# Substitutions in a minibinder against UPF0102 protein ENN93_04495

Target, UPF0102 protein ENN93_04495 from Caldimicrobium sp.: MVNEKRSLKGRLGEDIAKKYLEKQGYKIISQNFRTKTGEIDLIAEKKGTLVFVEVKAGCLGKDDFPLEDKVDYLKRKRLIEASRLFCAKEKKLMDRIREFRYDVLIVDLEKRSVVRHYESAFFAED

Starting minibinder, 73 residues: SRERRRRARRKLRWLENMLPTLQSMLNALDAADDDDDDDDDDDDDEDEKRELRAYLKEWKVKVAKLAARLAAQ

This is the structural model for those sequences.
Amino acid sequence: MVNEKRSLKGRLGEDIAKKYLEKQGYKIISQNFRTKTGEIDLIAEKKGTLVFVEVKAGCLGKDDFPLEDKVDYLKRKRLIEASRLFCAKEKKLMDRIREFRYDVLIVDLEKRSVVRHYESAFFAED
Amino acid sequence: SRERRRRARRKLRWLENMLPTLQSMLNALDAADDDDDDDDDDDDDEDEKRELRAYLKEWKVKVAKLAARLAAQ
């Protein structure tokens, strides 16, 4: 079995997260945006807020997810750098964007649902 | 409020940190032009540079407006 860049579980988790965000009224702007140094799982927009989303998926019970281990420092830096490159390339979109946010979604693959949504999980200047 | 001011400060820093990214992209386009020297460069490169310069200028205005608003508090 060839190990691809995205696992089947990761792809499923992102699809579940995408549908969750759409149900919450977000417009999905991009999926799997990649740069040379990082990537963003989902990019969504709602009412002038552009949201960069990290998706964490697993087949764990609700009490087995370690909340404090969501996104480490290096992953955050790469995500933030990728988000700036995205914004630098999306001039027309930026005309209607007033706020920027970094979220984490926790997906339970057994329940096939988003079980936690951390809005503003971290800030770029931290 | 103190919290509102802190949010505005974070936004200002986020906007400021876009400037090096935009400038670096513009510099890369300028370096490619100088290096090539041939006549086959088309209008797309000049249009892209012009649009990126305008975008950088617009972004600088956003930064200046927010910075001025915060300084007036």
């Amino acid at each position: 079995m060839v190990n691809e860049k995205r696992s089947l579980k990761g792809r499923l988790g992102e699809d579940i997260a995408k549908k969750y965000l759409e149900k919450q009224g977000y417009k999905i702007i991009s999926q799997n945006f990649r740069t040379k140094t990082g990537e963003i799982d989902l990019i969504a927009e709602k009412k002038g807020t552009l949201v960069f989303v990290e998706v964490k998926a697993g087949c764990l019970g609700k009490d087995d997810f370690p909340l404090e281990d969501k996104v480490d420092y290096l992953k955050r830096k790469r995500l933030i750098e990728a988000s700036r490159l995205f914004c630098a390339k999306e001039k027309k979109l930026m005309d209607r964007i007033r706020e920027f946010r970094y979220d984490v979604l926790i997906v339970d693959l057994e329940k096939r649902s988003v079980v936690r949504h951390y809005e503003s999980a971290f800030f770029a200047e931290d | 409020s103190r919290e509102r001011r802190r949010r505005a400060r974070r936004k200002l820093r986020w906007l400021e940190n876009m400037l090096p990214t935009l400038q670096s992209m513009l510099n890369a386009l300028d370096a490619a032009d100088d290096d090539d020297d041939d006549d086959d460069d088309d209008d797309d490169d000049e249009d892209e540079k012009r649009e990126l310069r305008a975008y950088l200028k617009e972004w600088k205005v956003k930064v200046a407006k927010l910075a001025a608003r915060l300084a007036a508090q």

Every structure and binding outcome here comes from prediction, and none has been measured.

The site combines a helical stretch of the target, including R84, C87, A88, K91 and M94, with strand residues E99, F100 and Y102. On binder helix 1, W14 lies against target C87 and F100, while M18, L22 and M25 gather around target A88. Binder R10, K11 and R13 reach target F123, E99 and E125, respectively. From binder helix 2, Y55 and W59 both meet target M94. This design is the first lead.

## 1. R10Y+M18G

Predicted affinity decreases with R10Y+M18G. Binder M18 covers target R84, C87 and A88, whereas glycine only grazes R84. Binder Y10 trades the arginine's contact with target F123 for packing against E99 and F100 and a hydrogen bond to the F100 backbone. The pose shifts, and binder N17 and M25 lose their packing. Removing methionine's nonpolar bulk is a plausible cause, but the two substitutions are not separated.

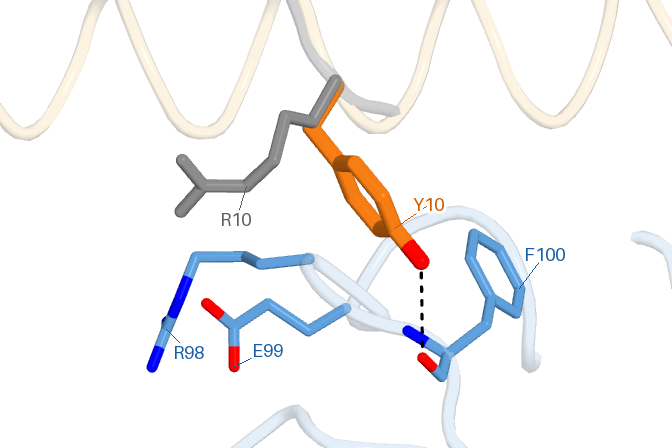
R10Y beside target R98, E99 and F100, with the old side chain in gray, the new one in orange and target residues in blue. The close-ups each come from a single predicted structure, whose polar contacts are dashed; some don't hold up in repeat predictions, and the text doesn't count them.

## 2. R13Q

The R13Q candidate is predicted to bind much more weakly than the current lead. Binder R13 rests against target E125, and with glutamine there the binder cannot be placed reliably. Glutamine is polar but neutral, so the loss may reflect weaker attraction to that acidic side chain.

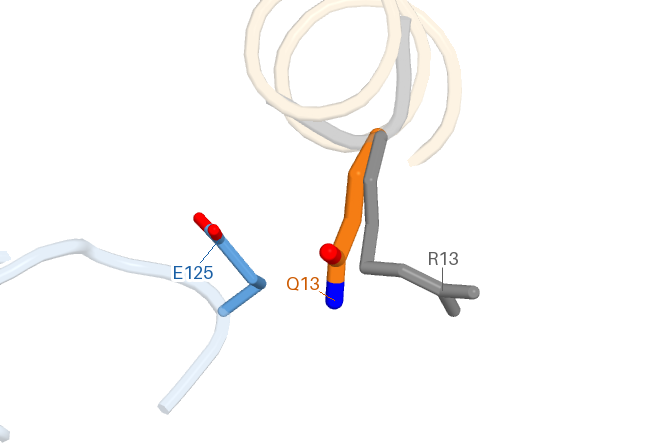
R13Q shown with target E125.

## 3. L22F+Y55A

With L22F+Y55A, the modelled interface deteriorates sharply. In the current lead, binder Y55 hydrogen-bonds to the backbone of target C87 and touches A88, K91 and M94, while binder L22 also meets A88. No dependable pose emerges for the candidate. Alanine gives up both ring and hydroxyl, and phenylalanine may crowd the target helix; either could be responsible.

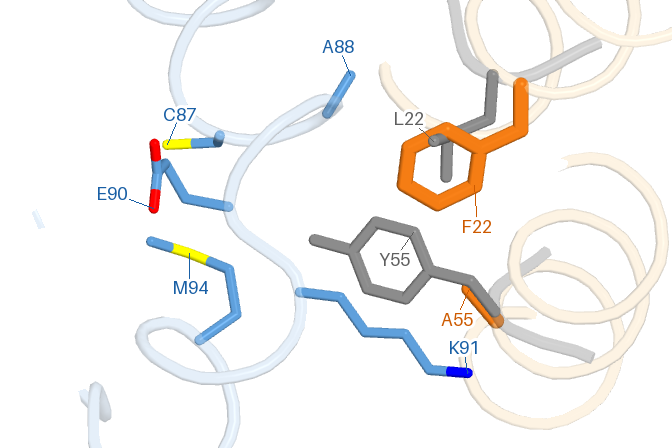
L22F and Y55A with target C87, A88, E90, K91 and M94.

## 4. R10E+E51D

R10E+E51D is expected to hurt considerably. Binder R10 lies against target F123 and binder E51 just brushes target K91, but the candidate's placement is too uncertain to assign new contacts. Reversing the charge at position 10 is the larger chemical change, although shortening the acid at 51 may contribute.

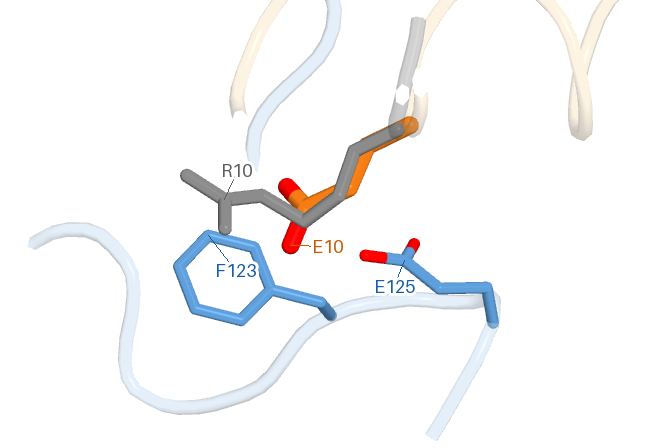
R10E with target F123 and E125.

## 5. R10I

On its own, R10I is far inferior by the score, and it yields no trustworthy pose. Arginine's contact with target F123 might suggest that any nonpolar side chain would serve. The result suggests instead that its reach or positive charge matters, since the shorter, branched isoleucine supplies neither.

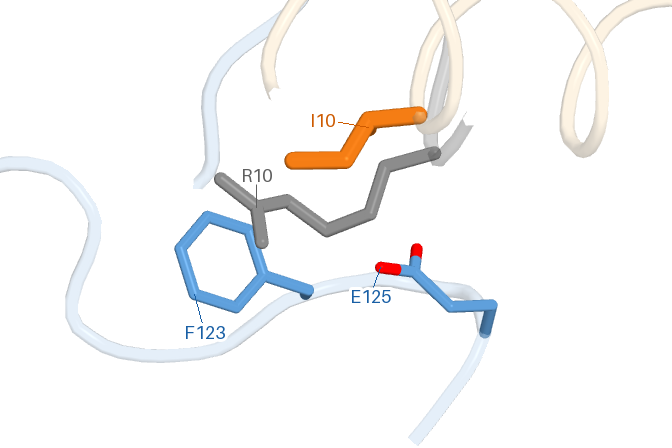
R10I alongside target F123 and E125.

## 6. L22H

Predicted affinity decreases steeply with L22H. Binder L22 makes a nonpolar contact with target A88, and the histidine candidate has no well-defined binding position. A polar ring is probably a poor partner for alanine's methyl group, which offers no hydrogen bond to repay the cost of burial.

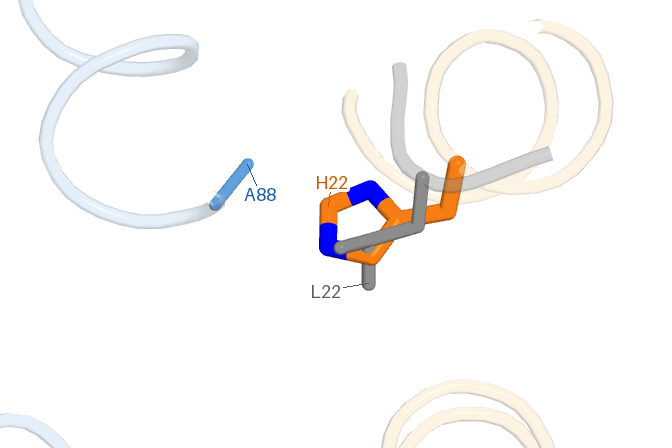
L22H shown with target A88.

## 7. R10E+K11M

The pair R10E+K11M is predicted to bind far more weakly. In the current lead, binder K11 forms a salt bridge with target E99 and a hydrogen bond to the backbone of target R98. Methionine cannot reproduce either, and glutamate replaces the arginine that meets target F123. The new pose is unresolved, so lost charge complementarity is only an inference.

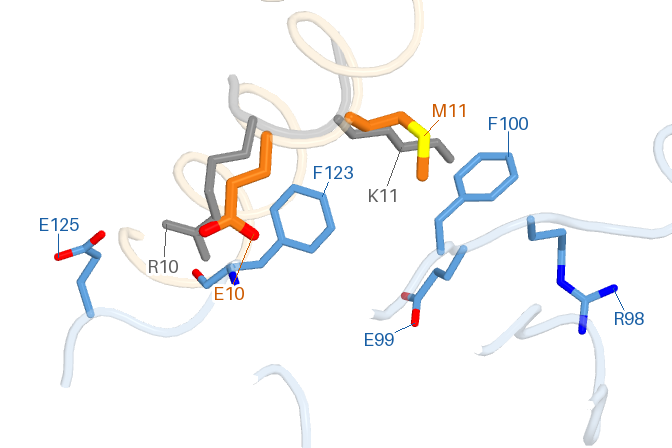
R10E and K11M with target R98, E99, F100, F123 and E125.

## 8. R10K+K11R

Under R10K+K11R, the modelled interface deteriorates severely. Both positions stay positive, yet no reliable pose remains to show whether their contacts with target F123, R98 and E99 survive. Net charge appears insufficient here. Lysine and arginine differ in length and hydrogen-bond geometry, which may matter at either position.

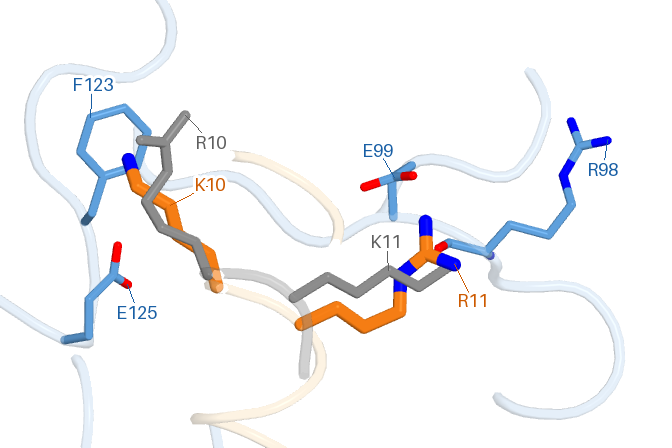
R10K and K11R with target R98, E99, F123 and E125.

## 9. W14L+A54L

W14L+A54L is inferior to the current lead by the score. Binder W14 contacts target C87 and F100 and hydrogen-bonds to Y102. The candidate docks differently, with L14 against target I97, R98, E99 and F100. Binder position 54 has no consistent target contact before or after, so loss of the aromatic ring is the likelier cause, though it is not isolated.

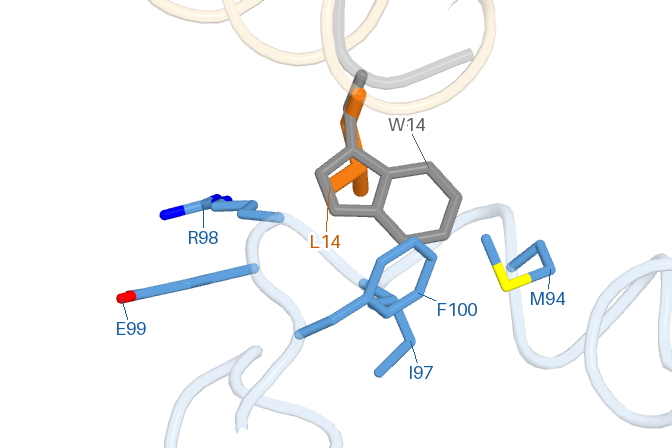
W14L with target M94, I97, R98, E99 and F100.

## 10. M18E+Y55R

M18E+Y55R is expected to hurt a great deal. Binder M18 and Y55 together cover the target helix around C87 and A88, and their replacements leave the binder without a credible placement. Both put a charge where the current lead makes largely nonpolar contacts, which would probably be costly to bury.

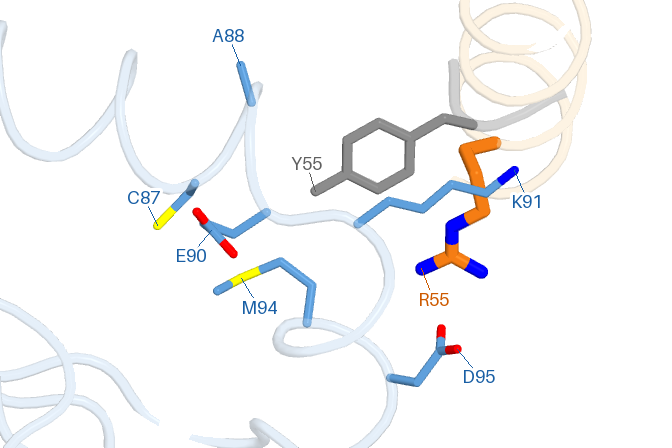
Y55R with target C87, A88, E90, K91, M94 and D95.

## 11. E58D

With E58D, predicted affinity decreases greatly. Binder E58 sits near the similarly charged target D95, and the aspartate candidate cannot be positioned with confidence. Aspartate keeps the charge, shortens the reach and is less favorable in a helix, but the contacts do not explain so large an effect.

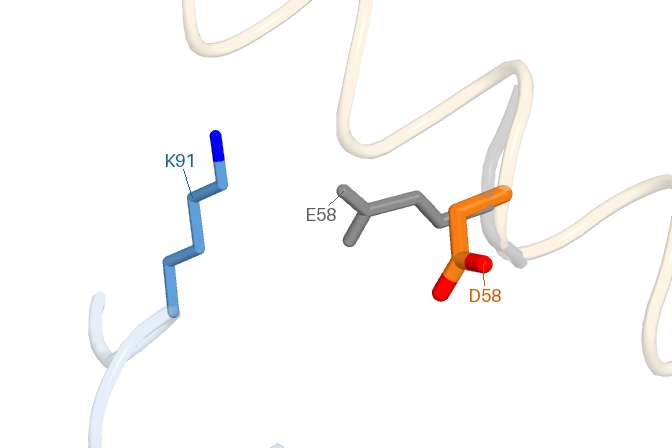
E58D shown with target K91.

## 12. K11W+W14I

The K11W+W14I candidate is far inferior by the score. It removes the lysine that engages target R98 and E99, along with the ring that meets target C87, F100 and Y102. No reliable pose shows what the replacements do. A tryptophan at binder position 11 apparently does not make up for the combined losses.

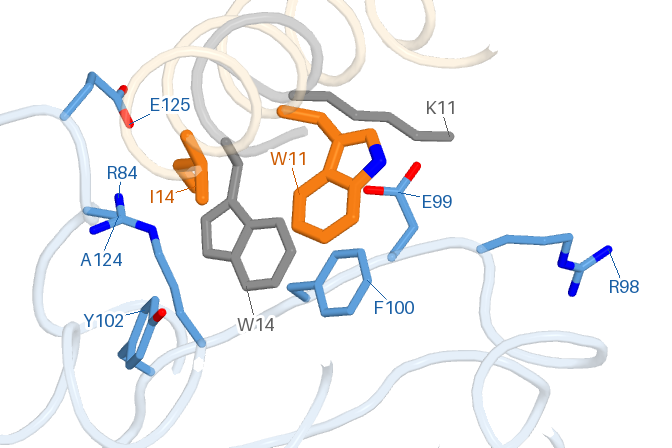
K11W and W14I with target residues including R84, R98, E99, F100 and Y102.

## 13. K62N

K62N is predicted to bind much more tightly and becomes the current lead. Binder K62 only skims target M94, and N62 has no persistent target contact, so the local contacts do not explain the gain.

The pose shifts, however. Binder R10 leaves target F123 for a salt bridge with E99, and the hydrogen bond from binder K11 moves from the backbone of target R98 to that of M94. Binder R13 loses target E125, while binder R7 comes near the like charge of target R98. Replacing a long, charged side chain at the rim may let the whole binder settle more favorably.

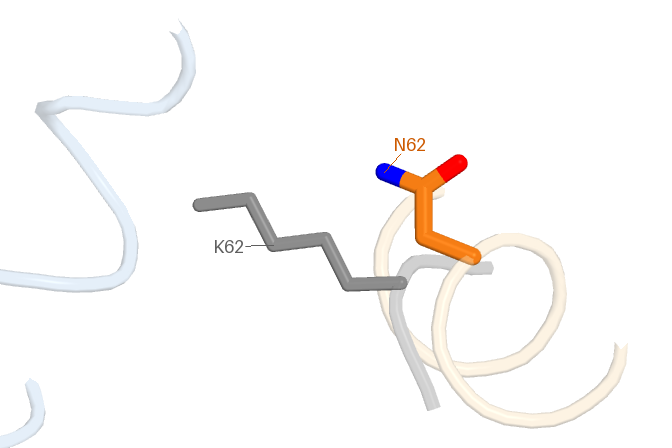
K62N, with no target residue near enough to be drawn.

## 14. R7V

Added to the K62N lead, R7V leaves predicted affinity essentially unchanged and is not kept. Binder R7 touches target E99 but lies close to positive R98. Valine contacts both without the repulsion, while binder M18 loses its contact with target C87. These effects may cancel, or position 7 may simply be tolerant.

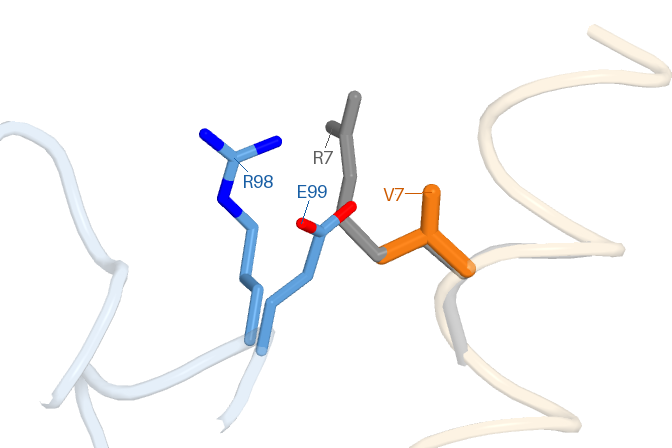
R7V with target R98 and E99.

## 15. W14F+E58Y

The modelled interface improves with W14F+E58Y, and both substitutions join K62N in the current lead. In the shifted pose, binder W14 touches target R84, C87 and F100; the smaller F14 retains C87 and F100. Binder Y58 still lies against target K91, though without the salt bridge that E58 makes in that pose.

Elsewhere, binder K11, M25 and L29 gain contacts with target F100, E81 and K36, respectively, and the backbone of binder N17 loses a hydrogen bond to target R84. A compact ring may let helix 1 seat more fully, and tyrosine can cover the aliphatic part of a lysine. Neither substitution can be credited alone.

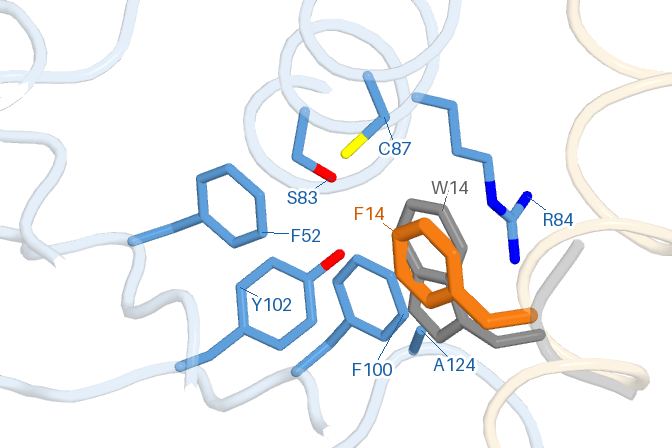
W14F with target residues including S83, R84, C87, F100 and Y102.

## 16. F14L

Predicted affinity decreases sharply with F14L, so phenylalanine stays. Binder F14 spans target C87 and F100, whereas leucine reaches only F100. Binder R7 also loses its packing against target E99, as does binder K11 against target F100. This single substitution suggests that hydrophobicity is not enough, and that a flat ring better bridges the target's helix and strand. That reading agrees with candidates 9 and 12.

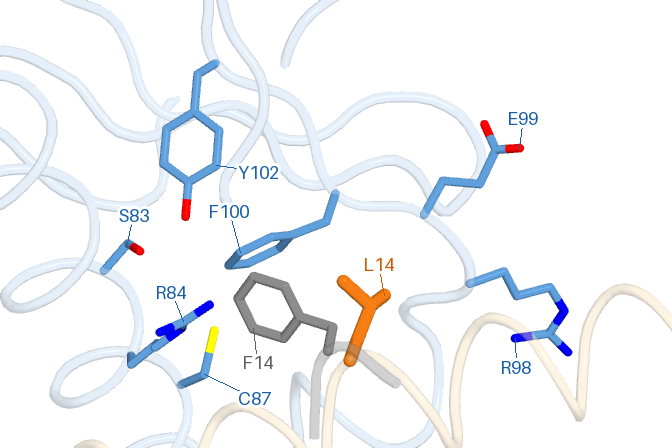
F14L with target S83, R84, C87, R98, E99, F100 and Y102.

## 17. N17D+D44E

N17D+D44E is about level with the current lead by the score and is not carried forward. Binder residue 17 makes only glancing contact with target R84 as either asparagine or aspartate, and the added charge produces no salt bridge. Binder residue 44 has no lasting target contact in either form. Both positions seem peripheral.

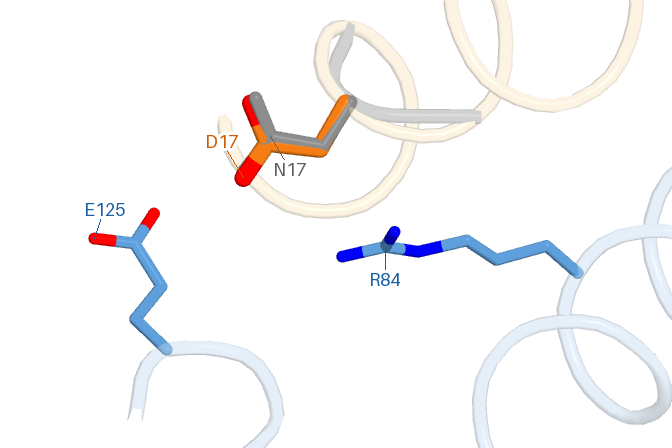
N17D with target R84 and E125.

## The final design

The best design overall is candidate 15, which carries W14F+E58Y+K62N. It is predicted to bind much more tightly than the start, and its interface is modelled with confidence.

Final sequence: SRERRRRARRKLRFLENMLPTLQSMLNALDAADDDDDDDDDDDDDEDEKRELRAYLKYWKVNVAKLAARLAAQ

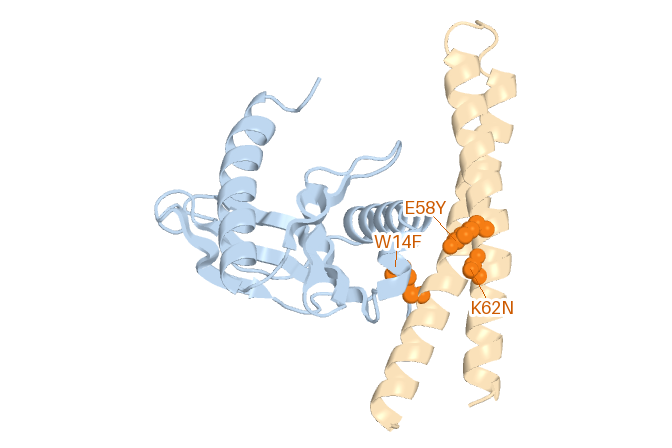
The whole final complex, with the target in pale blue, the binder in pale orange and the side chains that differ from the start as orange spheres.

## What this target wants from a binder

The predictions favor an aromatic ring at binder position 14, between target C87 and F100, with phenylalanine in the best design. They also favor nonpolar cover along the target helix from E81 to A88, supplied by binder M18, L22 and M25, with T21 adding a hydrogen bond to target R84. Aromatic residues on binder helix 2 extend the patch: Y55 meets target L85, A88 and K89, Y58 meets target K91, and W59 contacts target A88, K91 and M94 while hydrogen-bonding to the A88 backbone.

Charged residues flank this core in the model. Binder R7 and R10 form salt bridges with target E99, although valine does about as well at 7, and binder K11 hydrogen-bonds to the backbones of target M94 and I97. Binder D45 and E48 pair with target K36, an interaction no candidate tests directly. At binder position 62, asparagine is strongly preferred to lysine, apparently through its effect on the pose.

The predictions argue against leucine at binder position 14 and, in the starting pose, against histidine at 22, isoleucine at 10, glutamine at 13 and aspartate at 58. Paired substitutions that replace K11, or that truncate or charge M18 or Y55, also fare poorly. Since even conservative changes unsettle the starting pose, those early losses may partly reflect its fragility and may not all carry over to the final interface.